# Designing a minibinder against FtcR

The target was the flagellar transcriptional regulator FtcR.

Target sequence: MTAMHEENAVVYIIDDDLSVRRALDDLFASIGMSALSFSSVRDFLDYQHPPGPACLILDVRMPGQTGTDFFAQMAGLNITIPVIFITGHGDIAMGVKAIKDGAIDFLTKPFRDHDLLDAVYRAIEAEKKRLQDEEARLEVYNRWLSLAPGERDVFALVVQGLLNKQIAAELNVKEITVKVRRAHVMQKMQAGSLADLVRMSAFIEMG

Starting binder: MLTRRQAEIINKYAKRAAEEVKGKILSYRELNELKRELIAEIAGVLGESFLKSDSKEIIRVLAVYLRRAQ

Structure prediction before any mutation:
């Protein structure tokens, strides 16, 4: 019945400043949280990341490529882990733009440990939710694929609100055939109500 | 809305791609290459039926199968 959600979240850190990387490595070690730090974007991208919940702490200013430039690049690489920026004084405007562009938070150096940890916890919880939603979507998708062609026809009309008589007329079948197929649709989709079925149809139809 | 054929092809090919890398841990660069190759393969199969939105769905479905394969 209950699946054990055993998630080993990882905090990734990109900052070219060794003293920052050491301080953050020590912070996360002190609370037993897995963290891996990198001095460059390239090292991060080439590291072999196990699947699972993660977030990224990203320095705004780094030699070559800024953190904000990399954040923009992440969309093109389909890297969806949440990002927390850390920034120095002169970078506040860049950090504000990053928040508008979807980063979880930004913090100015020096920052309090609690402020960073609060942002990390929020990021990891958001990421866990996103991963759970992806799993749920695939389950609905696979249930829908398990429907026979006649059942898919009935499913499509049921979620539009048609009555059994109307569905029978539309599909040129007997009403008893619609009743049987509708029952199979509810069973295979694991829907407890029409409302459940309609919600599931949104996973398939989105948009 | 995904057609039945689009849904079947995306699910089949994404599941197979994840099984081919079962037991391997990929970098983000390697993962991006896998995603691009899978999208191109499915686009070839679907031909004119391939939609721009299919790319995002392919990536989502692949991500789930990769986590399950770990």
């Amino acid at each position: 019945m209950t699946a054990m959600h055993e998630e080993n979240a990882v905090v990734y850190i990109i900052d070219d400043d060794l003293s920052v990387r050491r301080a953050l490595d020590d912070l996360f070690a002190s609370i037993g949280m897995s963290a891996l730090s990198f001095s460059s974007v390239r090292d991060f991208l080439d590291y072999q990341h196990p699947p699972g919940p993660a977030c990224l702490i990203l320095d705004v200013r780094m030699p070559g490529q800024t953190g904000t430039d990399f954040f923009a690049q992440m969309a093109g690489l389909n890297i969806t882990i949440p990002v927390i920026f850390i920034t120095g004084h002169g970078d506040i405007a860049m950090g504000v733009k990053a928040i508008k562009d979807g980063a979880i938070d930004f913090l100015t150096k020096p920052f309090r440990d609690h402020d960073l940890l609060d942002a990390v916890y929020r990021a990891i919880e958001a990421e866990k939710k996103r991963l759970q939603d992806e799993e749920a979507r695939l389950e609905v998708y696979n249930r829908w694929l398990s429907l026979a062609p006649g059942e898919r026809d009935v499913f499509a009309l049921v979620v539009q609100g048609l009555l059994n008589k109307q569905i029978a007329a539309e599909l040129n079948v007997k009403e008893i055939t619609v009743k049987v197929r509708r029952a199979h649709v509810m069973q295979k989709m694991q829907a407890g109500s029409l409302a459940d079925l309609v919600r599931m149809s949104a996973f398939i139809e989105m948009g | 809305m995904l057609t039945r054929r689009q849904a079947e092809i995306i699910n089949k090919y994404a599941k197979r791609a994840a099984e081919e890398v079962k037991g391997k841990i990929l970098s983000y660069r390697e993962l991006n290459e896998l995603k691009r190759e899978l999208i191109a393969e499915i686009a070839g199969v679907l031909g004119e039926s391939f939609l721009k939105s299919d790319s995002k769905e392919i990536i989502r479905v692949l991500a789930v199968y990769l986590r399950r394969a770990q």

All structures and binding effects here are model predictions, and experiments might show something different.

## 1. R60K and L66F

The first variant combined R60K and L66F in the binder's third helix, and computed binding stayed level. Lysine, like arginine, left a positive charge near the target's R137, while neither side chain at 66 made steady contact. The starting design remained the template, the best design so far.

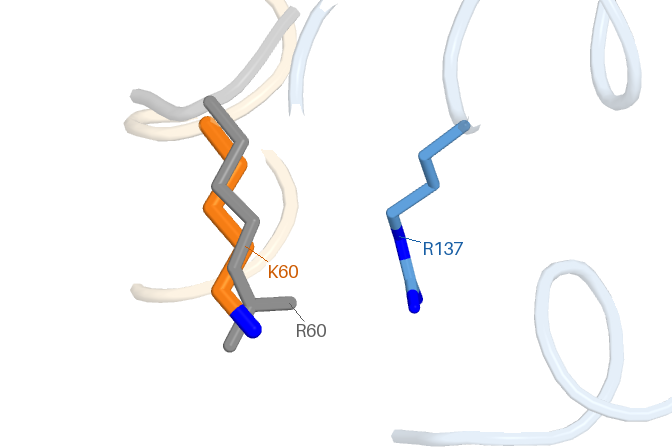
R60K beside the target's R137, with the old side chain gray, the new one orange and target residues blue. Dashes in these pictures mark polar contacts in a single prediction; the discussion ignores those that don't recur across predictions.

## 2. A7R

With A7R in the first helix, predicted affinity was about the same. Arginine kept alanine's contacts with the target's Y141 and W144 and hydrogen-bonded to the I204 backbone. It also left L145 and approached the positive R137, so gains and losses may have cancelled.

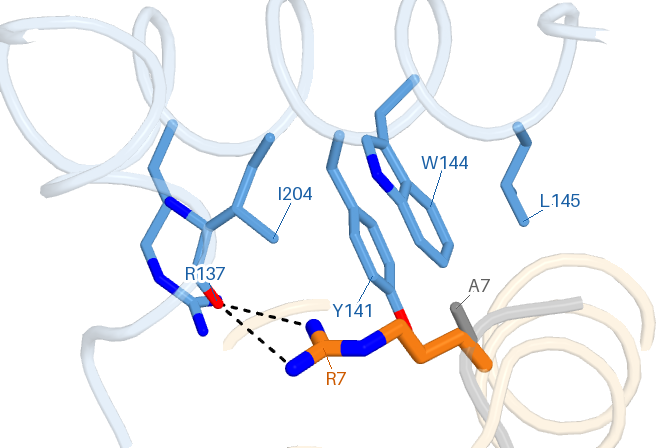
A7R with the target's R137, Y141, W144, L145 and I204.

## 3. M1F

M1F made no real difference to the modelled interaction. The binder's first residue traded contact with the target's E205 for G207, suggesting that this chain end had no particular pocket to fill.

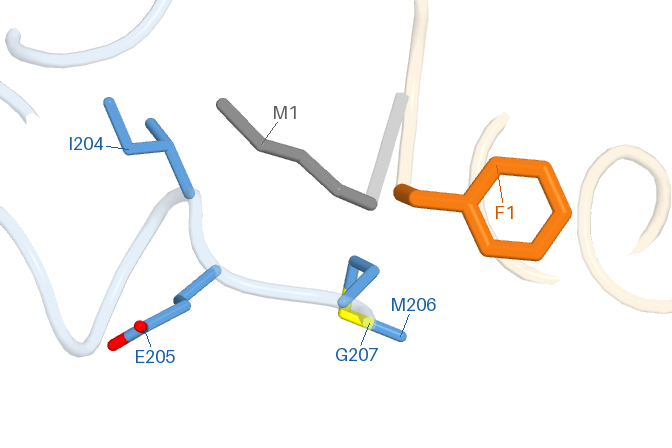
M1F beside target residues I204 to G207.

## 4. L26W

Computed binding held steady with L26W, in the loop before the second helix. Both residues bonded to the target's H49 backbone to backbone, which probably explains why the bulkier side chain mattered little.

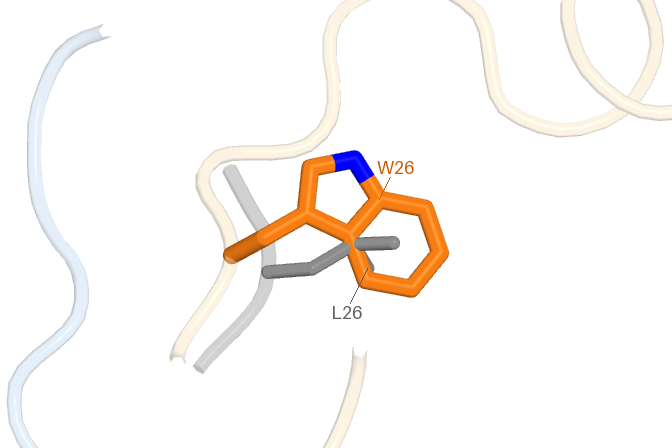
L26W, with no target residue close enough to be drawn.

## 5. I25R

I25R, in the same loop, raised predicted affinity. Isoleucine had rested against the target's Q48 and H49, and the longer arginine reached P50 as well, so reach along this target loop may have helped. Elsewhere, the binder's R4 gained hydrogen bonds to the target backbone at L145 and L147. This variant became the template.

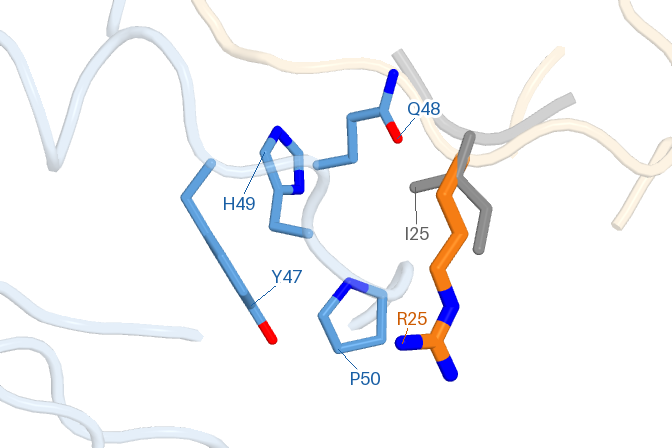
I25R along the target's Y47, Q48, H49 and P50.

## 6. L31A and V64I

Pairing L31A in the second helix with V64I in the third weakened the modelled interaction. Alanine lost leucine's faint contact with the target's H49. Isoleucine kept valine's packing against E134 and L138 but lost E135. Either a poorer fit at 64 or less support for the binder's fold at 31 could have been responsible, and the template was retained.

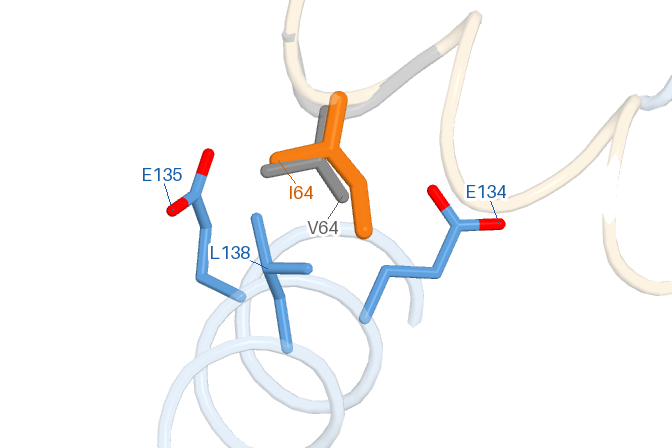
V64I beside the target's E134, E135 and L138.

## 7. R25Q and S27F

Computed binding fell sharply with R25Q and S27F. Glutamine held the target's Q48 but lost H49 and P50. Phenylalanine added contact with Y47, yet gave up serine's hydrogen bond to the L45 backbone. The binder's L26 and Y28 lost hydrogen bonds too, suggesting that the pair had unsettled the whole loop.

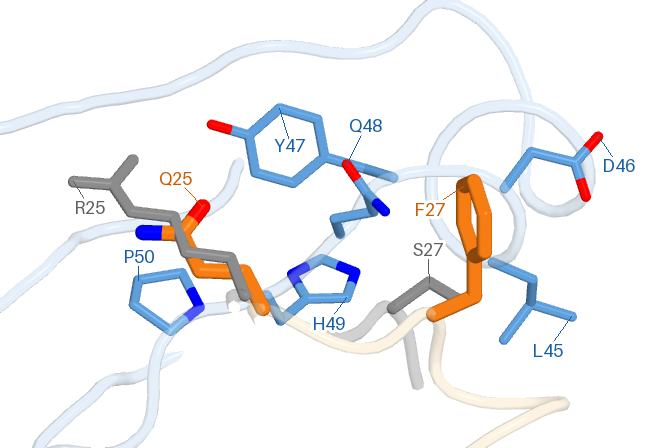
S27F and R25Q against target residues L45 to P50.

## 8. E8F and Y65E

Predicted affinity was far lower after E8F and Y65E. Glutamate 8 had only grazed the target's L145, and phenylalanine found no steady partner. At 65, glutamate still touched L138 but lost tyrosine's hydrogen bond to N142. Replacing an aromatic ring with a negative charge on this acidic target helix was a plausible cause, though neither substitution was tested alone.

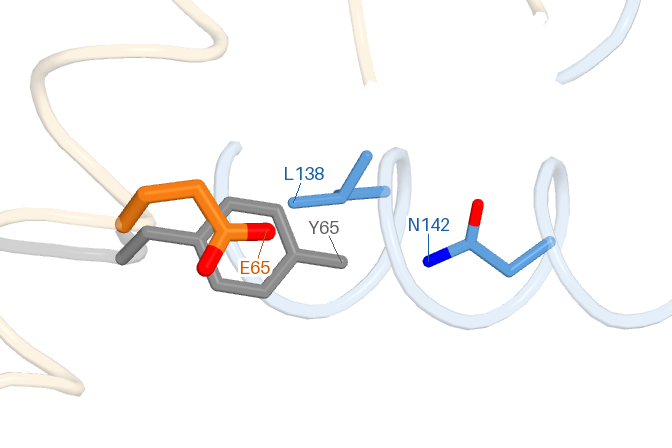
Y65E with the target's L138 and N142.

## 9. E8K

E8K left computed binding essentially unchanged. Lysine brushed the target's L145 just as glutamate had, so charge seemed unimportant at this edge of the interface.

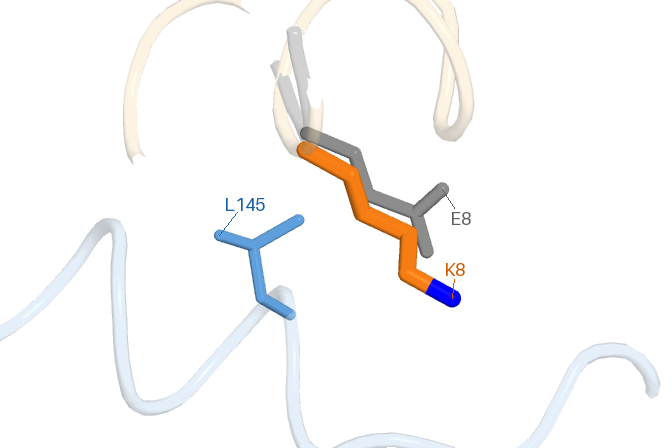
E8K near the target's L145.

## 10. R25P and S27R

The modelled interaction became much weaker with R25P and S27R. Proline touched only the target's Q48, losing H49 and P50. Arginine 27 still lay against D46 and Q48 but lacked serine's bond to the L45 backbone. These losses echoed variant 7, although the two positions again shared the possible blame.

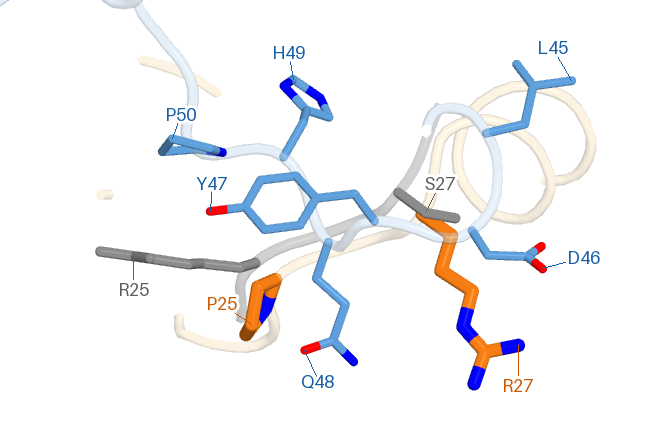
S27R and R25P beside target residues L45 to P50.

## 11. S53D

S53D, in the third helix, had no clear effect on predicted affinity. Serine had only skimmed the target's G207 and aspartate made no lasting contact, so there was apparently little to lose.

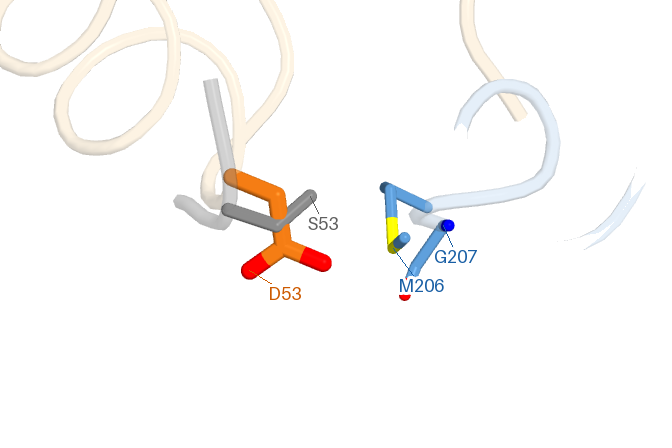
S53D near the target's M206 and G207.

## 12. R60E

Computed binding hardly moved with R60E. Glutamate replaced a like-charge encounter with the target's R137 by a salt bridge. However, it sat against the negative E134, and the binder's E57 lost its own bridge to R137. One charge pair seemed simply to have replaced another.

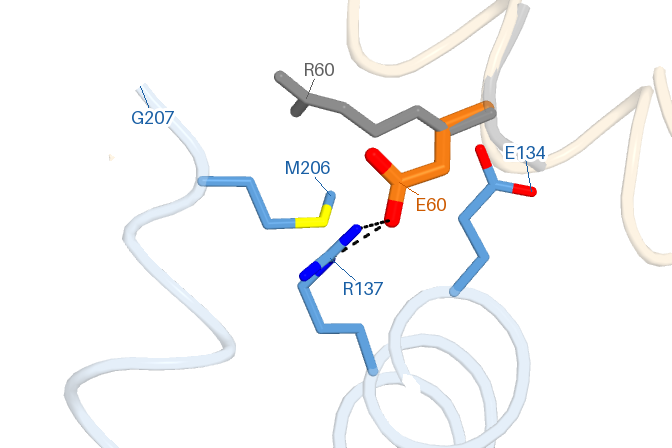
R60E with the target's E134, R137, M206 and G207.

## 13. L26R and Q70V

Together, L26R and Q70V lowered predicted affinity. Residue 26 kept its backbone pairing with the target's H49 but lost a further hydrogen bond to that residue, and the binder's S27 let go of the L45 backbone. Valine at the binder's tail touched P51 as glutamine had. The contacts pointed toward the loop, without isolating L26R.

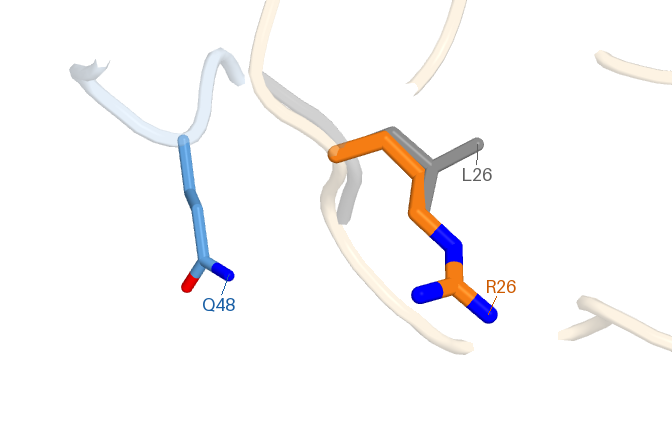
L26R near the target's Q48.

## 14. A7V

The modelled interaction was about as strong with A7V. Valine kept alanine's packing on the target's Y141, W144 and L145, but the backbone hydrogen bond to Y141 disappeared. The binder's N11 also took over from Y65 in bonding to N142. This surface appeared to accept some rearrangement.

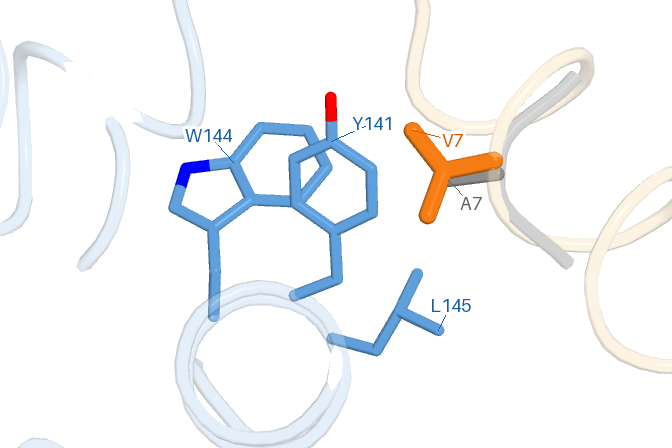
A7V against the target's Y141, W144 and L145.

## 15. I10T and R67V

I10T with R67V sent computed binding steeply down. Threonine lost isoleucine's light touch on the target's Y141. Arginine 67 had formed a salt bridge with E134, packed against L131 and bonded to its backbone, whereas the short, uncharged valine merely grazed P51. That loss looked the likelier cause, but a polar residue at 10 might also have disturbed the binder's fold.

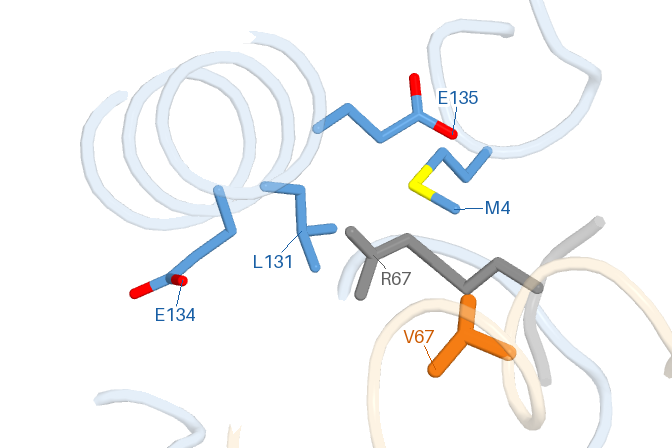
R67V with the target's M4, L131, E134 and E135.

## 16. R4K and E57D

Predicted affinity stayed much the same with R4K and E57D. Lysine lost arginine's hydrogen bonds to the target backbone at L145 and L147, but picked up W144. The shorter aspartate gave up the R137 salt bridge and touched M206 instead. The lost bonds were apparently dispensable, or offset by the new contacts.

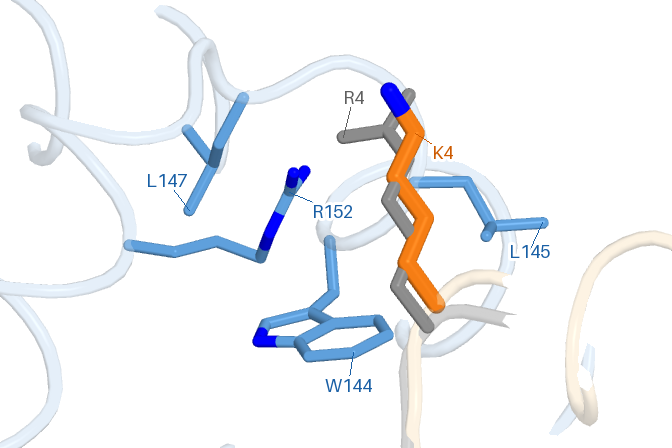
R4K with the target's W144, L145, L147 and R152.

## 17. M1S and K35Q

Computed binding went up with M1S and K35Q. Serine lightly touched the target's I204 and E205, where the template's methionine had no steady contact. In the second helix, glutamine lost lysine's hydrogen bond to the N78 backbone and only brushed L77 and N78. Elsewhere, the binder's R4 gained contact with W144 and N11 bonded to N142. These mixed changes did not clearly explain the gain or single out either substitution. Both were carried forward.

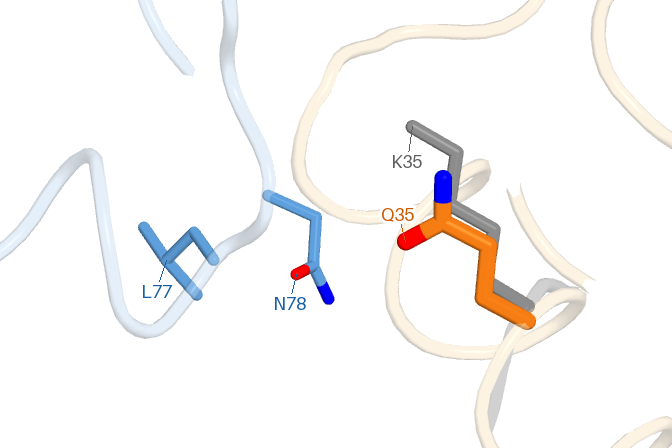
K35Q beside the target's L77 and N78.

## What the predictions favored

The best design overall was variant 17, carrying M1S, I25R and K35Q. It had higher predicted affinity than the start and a confidently modelled interface.

Final binder: SLTRRQAEIINKYAKRAAEEVKGKRLSYRELNELQRELIAEIAGVLGESFLKSDSKEIIRVLAVYLRRAQ

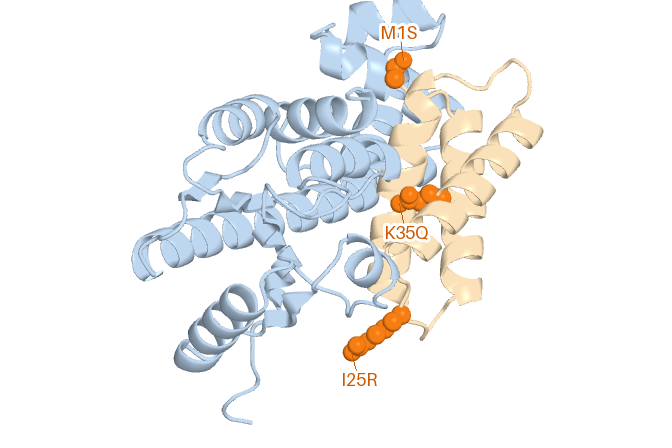
The final complex, with the target pale blue, the binder pale orange and side chains that differ from the start as orange spheres.

Along target residues 44 to 50, the predictions favored a long arginine at binder position 25, the only substitution to raise computed binding alone. They also favored keeping the small, polar S27 and the backbone bonding of L26. Next door, the binder's Y28 packed against the target's F44, L45, H49 and I79, and R29 paired with D46, though neither was varied.

On the target helix spanning L131 to L145, the favored arrangement had hydrophobic binder residues V61, V64 and Y65 around L138, with the positive R67 and R68 meeting the target's E134 and E135. Alanine sufficed at binder position 7, against the target's Y141. Binder positions 4, 7, 53, 57 and 60 tolerated the alternatives tried, and position 8 accepted either charge.

The changes to avoid were replacing R25 while enlarging S27, making 65 acidic and putting a short, uncharged residue at 67, with milder warnings against L26R and V64I. Each came from a paired substitution, so the predictions counted against those combinations without establishing the cost of any one change.